The target was an NHLP leader peptide family natural product from Nitrospinaceae, possibly a single domain of the full protein. Its binding site combined helical surfaces with an acidic loop near the C-terminus, and the binder was a 124-residue nanobody.

Target sequence: MKNKRKEELNGKWKQVATKAVTDDDFRKKLAKNPLTVMKEFELELPEGIEARLEAGYEIKLFTQPEASEELQEEVKWWKIRVDMIREFGQDDKVEAGTIAAPETEEGV

Starting nanobody: QVQLVESGGGLVQAGDSLRLACAASGITDSIKAMGWFRQAPGKEREYIARILVYIGFAYYADSVKGRYTISRDNAKNTAYLQMNSLKPEDTANYYCAASTRFLKLRSPEDADYWGQGTQVTVSS

Predicted complex (target, then binder):
């Protein structure tokens, strides 16, 4: 994944995730409709990554075997975040958090 | 499959500061939270702090709030615990922990991986 693309994705994810841990209604909405809600933050699956709803509301992500190494790396980025979103729906309450050390610690 | 190695412990005087580090190695992509616990002689492991890896939120036990800061260097897969204004009551073995679950790691049973610990001794 190119650095500029990764920075854009991380920035948008940080907005989604921050709201999810500070707003219970948003967190539940995100867990119910993850791809739709993420689209509102301009966080969309790129062309070449397909999503399939599986049993238990698990979202599985796929790419073609001949997809570029860059796209295959991006699929890994998305798989982690989709799994985290599923976990967001499991907790009725989340403890109030504090933003950790300076944002220069990348990869939120 | 994940190894956690703590460093930075030692003997200091009351009022001093220390910085602990916990380096994670192995298959670290599954780690969603890292944190610190401590255990004084004759006591149970006590939750201290945790950091959510992919969103950078930190949480602290009341006993250390305002004195300790947890942070993470994602490129190095390393979590840090900056401990300021140390008191003799902070004397303990400090353990790094990691969880594969995002919002957990508030008690010892939440941890999927543990380090071996690093001793911090604060003399009066």
């Amino acid at each position: 994944m190119k650095n500029k693309r990764k920075e854009e994705l991380n920035g948008k994810w940080k907005q989604v995730a921050t709201k999810a841990v500070t707003d219970d209604d948003f967190r539940k909405k995100l867990a119910k409709n993850p791809l739709t809600v993420m689209k509102e933050f301009e966080l969309e699956l790129p062309e070449g990554i397909e999503a399939r709803l599986e049993a238990g509301y698990e979202i599985k992500l796929f790419t073609q075997p001949e997809a570029s190494e860059e796209l295959q790396e991006e699929v890994k980025w998305w798989k982690i975040r989709v799994d985290m979103i599923r976990e967001f729906g499991q907790d009725d309450k989340v403890e109030a958090g504090t933003i950790a050390a300076p944002e220069t610690e990348e990869g939120v | 499959q994940v190894q956690l190695v703590e460093s930075g412990g030692g003997l200091v005087q009351a009022g001093d500061s220390l910085r602990l580090a916990c380096a994670a190695s192995g298959i670290t992509d599954s780690i969603k939270a890292m944190g610190w616990f401590r255990q004084a002689p004759g006591k149970e492991r006590e939750y201290i702090a945790r950091i959510l890896v992919y969103i950078g939120f930190a949480y602290y036990a009341d006993s250390v709030k305002g004195r300790y800061t947890i942070s993470r260097d994602n490129a190095k897969n390393t979590a840090y615990l900056q401990m300021n204004s140390l008191k003799p009551e902070d004397t303990a073995n400090y353990y790094c922990a990691a969880s594969t679950r995002f919002l957990k790691l508030r008690s010892p049973e939440d941890a999927d991986y543990w380090g071996q610990g690093t001793q911090v001794t604060v003399s009066s």

Numbering runs sequentially along each chain, not by an antibody scheme. The structures and all effects on binding were computed, so they are presumably sensible estimates, but nothing was measured.

At the start, the binder's CDR2 lay against target helix residues A17–T22 and I80–M84 and paired backbones with the target loop at T98 and A100. CDR3 covered the target's M84, E87, F88 and D91. Every swap below was in the binder and was made on the template, the best design up to that point.

## Trial 1

With Y54→G + L103→N, predicted affinity increased. Glycine gave up the ring's packing on target I80, R81 and M84 but hydrogen-bonded to R81 through its backbone. Asparagine stayed against target F88 and added a hydrogen bond to D91. The pose also shifted, so neither swap could be credited alone. This design became the template.

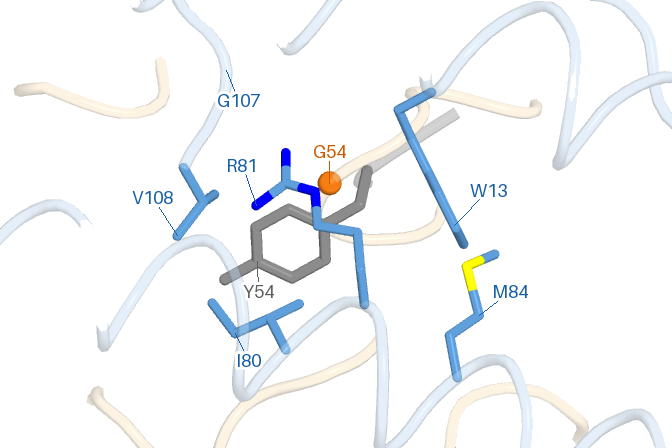
Y54→G near target I80, R81 and M84, with the old side chain gray, the new one orange and target residues blue. These views use one predicted model apiece and draw its polar contacts as dashes; only those that persist from model to model count as bonds in the text.

## Trial 2

A58→M + F102→Y ranked lower, and the template stayed. Methionine kept the backbone bond to target T98 and added packing on T98 and A100, while tyrosine touched F88 in place of I80. Binder K32 and F57 lost packing on target D83 and G97, respectively, so the bulkier side chains may have unsettled their neighbours.

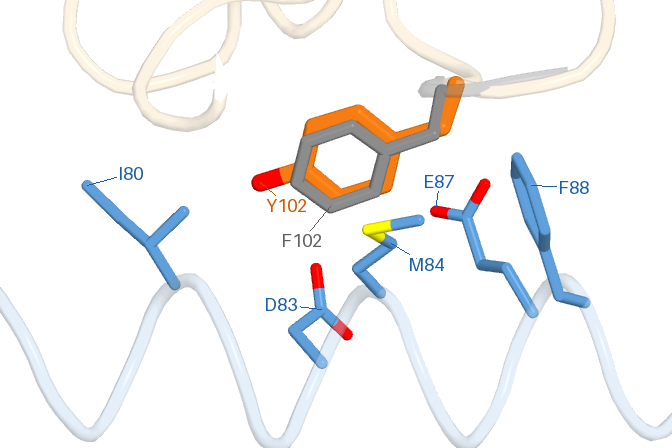
F102→Y beside target I80, M84, E87 and F88.

## Trial 3

The modelled interface deteriorated sharply with K32→F + R101→E, leaving no reliable pose. Binder K32 had formed salt bridges with target D83 and E87, and binder R101 with E87. Removing both positive charges and adding a negative one probably suited this acidic helix poorly.

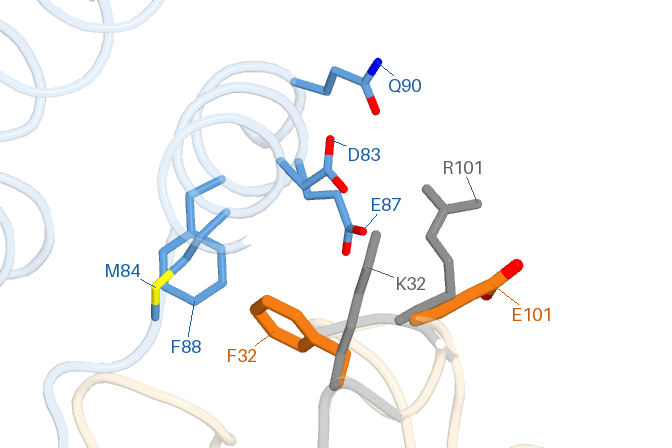
K32→F + R101→E laid onto the template's pose, near target D83 and E87.

## Trial 4

Y59→L + T100→S ranked far lower, and the binder could not be placed with confidence. Binder T100 had only grazed target E87, whereas Y59 had lain along target E95, A96 and G97 and hydrogen-bonded to the E95 backbone. Leucine has neither a flat ring nor a hydroxyl, making it the likelier cause.

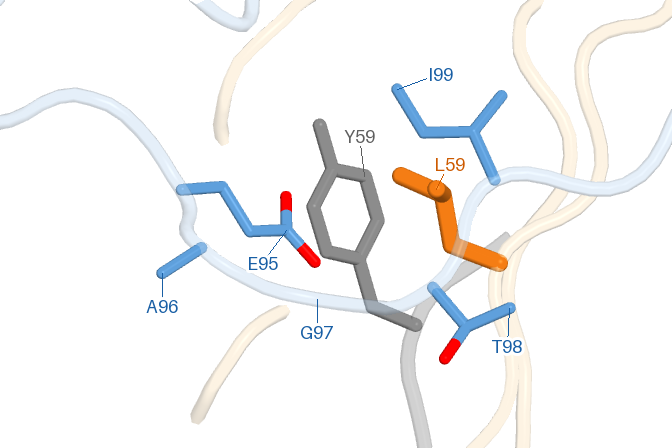
Y59→L beside target E95, A96 and G97.

## Trial 5

Predicted affinity decreased steeply with F57→Y + Y59→L, again without a dependable pose. Binder F57 had bridged target helix residues A17 and V21 and loop residues G97 and I99. The recurrence of Y59→L cast suspicion on that swap and left tyrosine at 57 hard to judge.

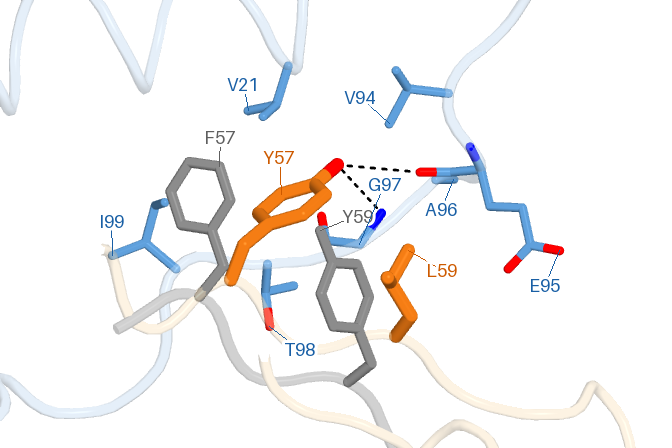
F57→Y + Y59→L near target V21, E95, G97 and I99.

## Trial 6

For R101→F + F102→Y, the modelled interface deteriorated badly and no clear pose emerged. Phenylalanine could not replace the arginine's salt bridge to target E87. Since F102→Y had kept a pose in trial 2, the lost charge plausibly explained the extra damage.

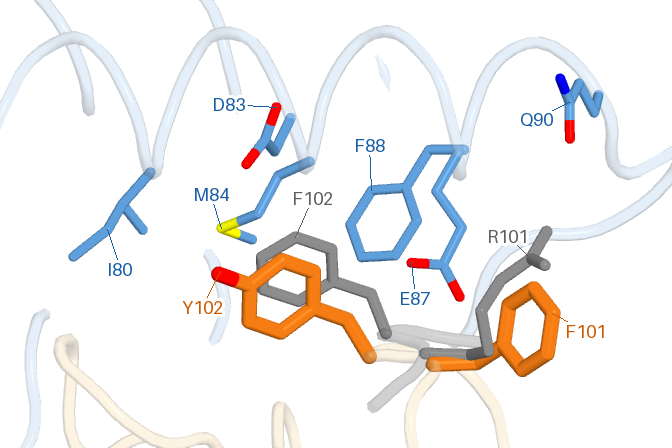
R101→F + F102→Y near target D83, M84, E87 and F88.

## Trial 7

F57→Q + Y59→Q ranked far lower, with the binder's position uncertain. The two rings had covered target V21 and much of the E95–I99 loop. Flexible, polar glutamines presumably offered these small or nonpolar residues too little surface to rest on.

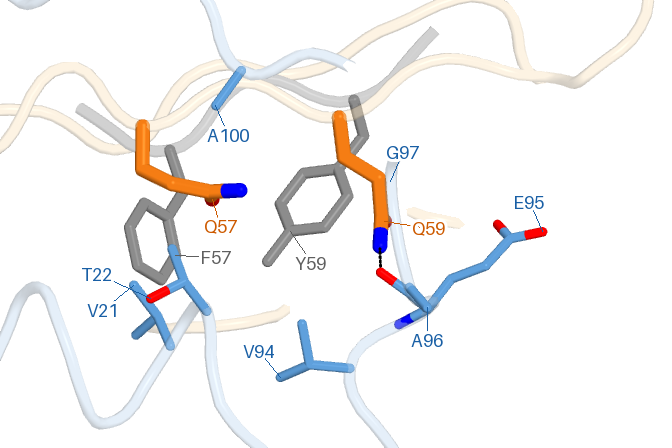
F57→Q + Y59→Q near target V21, E95, A96 and G97.

## Trial 8

T100→H + F102→M brought a large decrease in predicted affinity and no trustworthy pose. Binder F102 had packed on target I80, D83, M84 and E87, with T100 at the edge of E87. Histidine may have crowded that edge, or methionine may have fitted poorly; the old contacts could not say which.

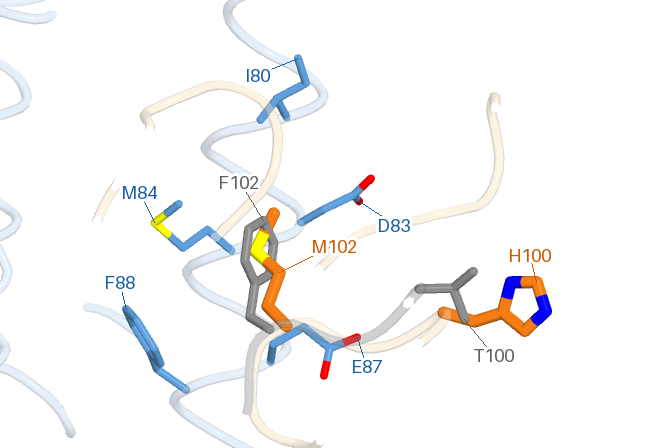
T100→H + F102→M near target I80, M84 and E87.

## Trial 9

The modelled interface improved greatly with G54→Y + F102→V. The restored tyrosine packed on target I80, R81 and M84, and its backbone hydrogen-bonded to W13. Valine kept the backbone bond to target E87 and packed on M84, E87 and F88, giving up I80 and D83. A smaller residue at 102 may have left room for the ring at 54, although the swaps were not tested separately. Both were carried into the new template.

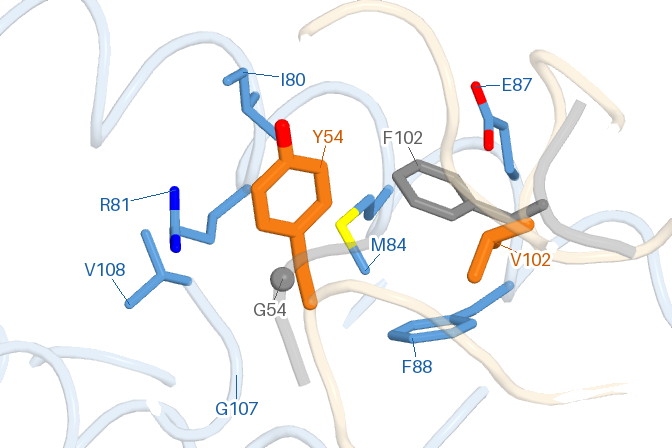
G54→Y + F102→V around target I80, R81, M84, E87 and F88.

## Trial 10

Y59→I + N103→R ranked much lower. Isoleucine only brushed target E95 and A96, where the ring had packed along the loop. Arginine reached target F88 and D91, but lost asparagine's hydrogen bonds to Q90 and the E87 backbone, and came close to target R27. Poorer packing and repulsion between the arginines could both have contributed.

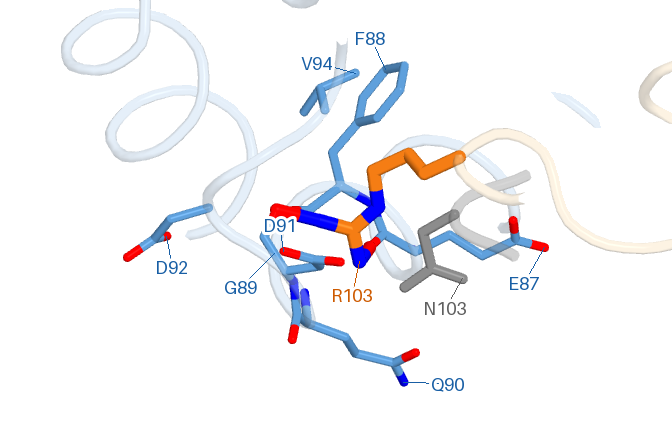
N103→R near target E87, F88, Q90 and D91.

## Trial 11

Predicted affinity decreased markedly with R50→H + Y54→F. Phenylalanine kept the tyrosine's contacts, but the shorter, mostly neutral histidine lost the salt bridge to target E95. Binder R101 also let go of target E87 and Q90. The lost ionic contacts seemed a better explanation than the missing hydroxyl.

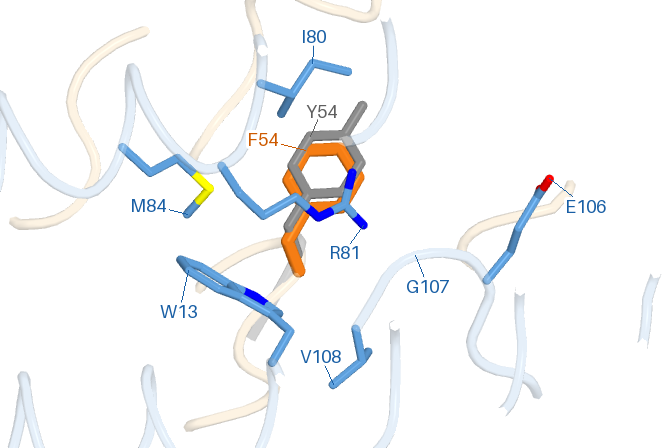
Y54→F beside target W13, I80, R81 and M84.

## Trial 12

With Y54→G + I55→V, the modelled interface deteriorated severely and the pose became unreliable. The swaps removed the ring from target I80, R81 and M84 and shortened the side chain touching A17 and F88. Glycine had been tolerated in trial 1 alongside binder I55 and F102, so its cost probably depended on what packing remained nearby.

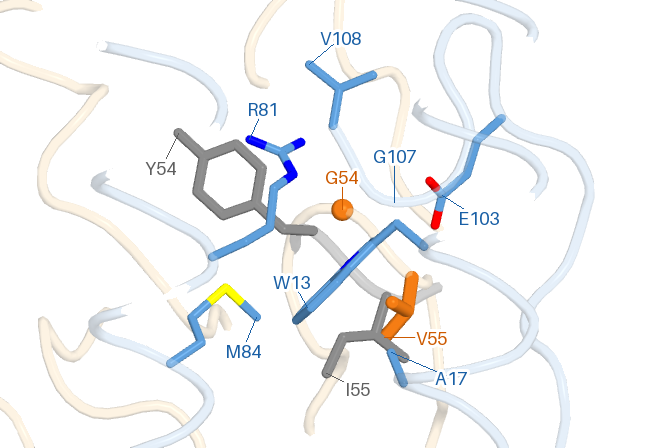
Y54→G + I55→V laid onto the template's pose, near target W13, A17, R81 and M84.

## Trial 13

Y54→D + I55→L ranked far lower too, with no settled pose. Aspartate put a charge where a ring had covered the nonpolar I80 and M84 of the target, and leucine changed the branching next to target A17. The charge was the more obvious mismatch, though it was not isolated.

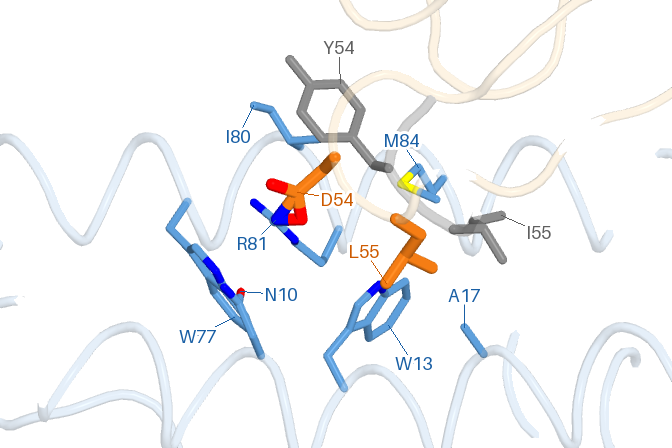
Y54→D + I55→L near target A17, I80, R81 and M84.

## Trial 14

I51→H + Y59→I decreased predicted affinity substantially. The pose shifted, with histidine moving from target A100 to P102 and isoleucine from E95–G97 to I99. Target A100 now paired with the backbone of binder A58 instead of G56, suggesting that the loop had slipped out of register.

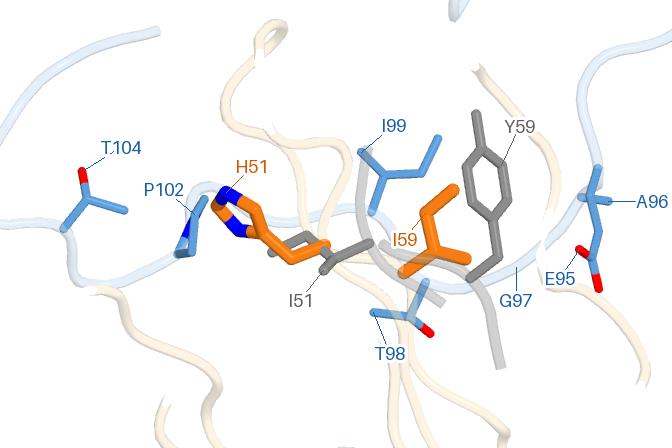
I51→H + Y59→I along target E95–I99 and P102.

## Trial 15

The modelled interface deteriorated with R50→H + I51→E. Glutamate still packed on target A100, but histidine again lost the salt bridge to E95, and binder R101 again left target E87 and Q90. This repeat of trial 11 suggested that binder R50 helped to position more than its own side chain.

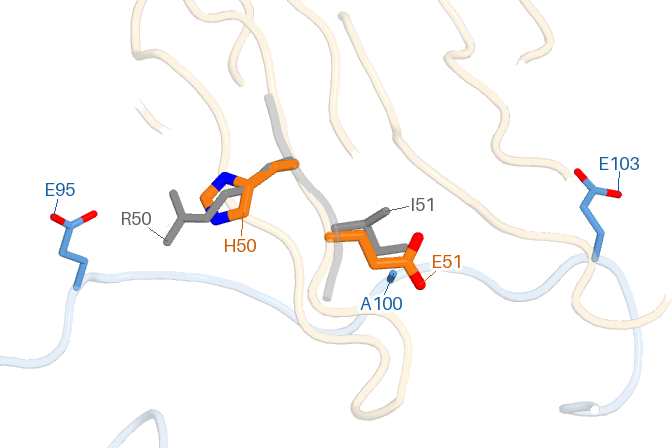
R50→H + I51→E near target E95, A100 and E103.

## Trial 16

F57→Y + N103→L increased predicted affinity. Tyrosine kept the packing on target V21, T22 and G97–I99, reached T18, and added a hydrogen bond to the G97 backbone. Leucine traded asparagine's hydrogen bonds for packing on target F88 and D91, and binder K32 regained its salt bridge to target D83. Either swap could have helped, and both were kept.

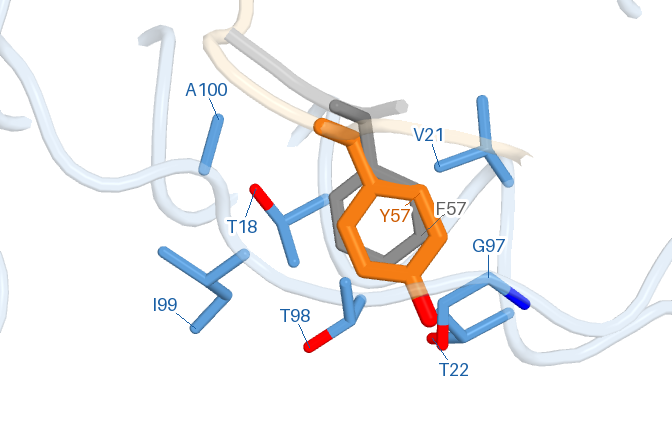
F57→Y beside target T18, V21, T22 and G97–I99.

## What the predictions favored

The design from trial 16 was the best overall and ranked far higher than the start, with a confidently modelled interface. Positions 54 and 103 had returned to their original residues, leaving F57→Y + F102→V as the net change.

Final nanobody: QVQLVESGGGLVQAGDSLRLACAASGITDSIKAMGWFRQAPGKEREYIARILVYIGYAYYADSVKGRYTISRDNAKNTAYLQMNSLKPEDTANYYCAASTRVLKLRSPEDADYWGQGTQVTVSS

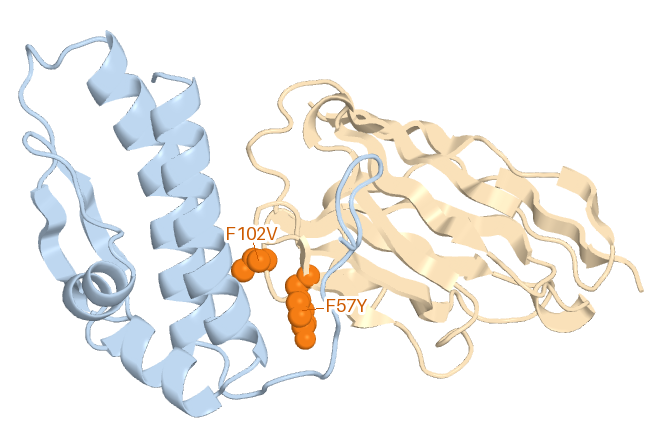
The final complex, with the target pale blue, the binder pale orange and side chains that differ from the start as orange spheres.

Because swaps came in pairs, the lessons for single positions remained inferences. The predictions favored aromatic rings in CDR2: binder Y54 on target I80, R81 and M84, Y57 between V21 and the loop, and Y59 along E95–G97. Binder G56 and A58 held that loop through backbone bonds to target A100 and T98. Modest nonpolar side chains suited the rest, with binder I55 on target A17 and M84, and V102 and L103 around target F88.

The acidic patches favored positive partners: binder K32 for target D83 and E87, R50 for E95, and R101 beside E87. The predictions argued against removing those charges, replacing Y59 with a nonaromatic residue, enlarging position 102 to tyrosine, putting an acid at 54, or placing arginine at 103 near the target's R27.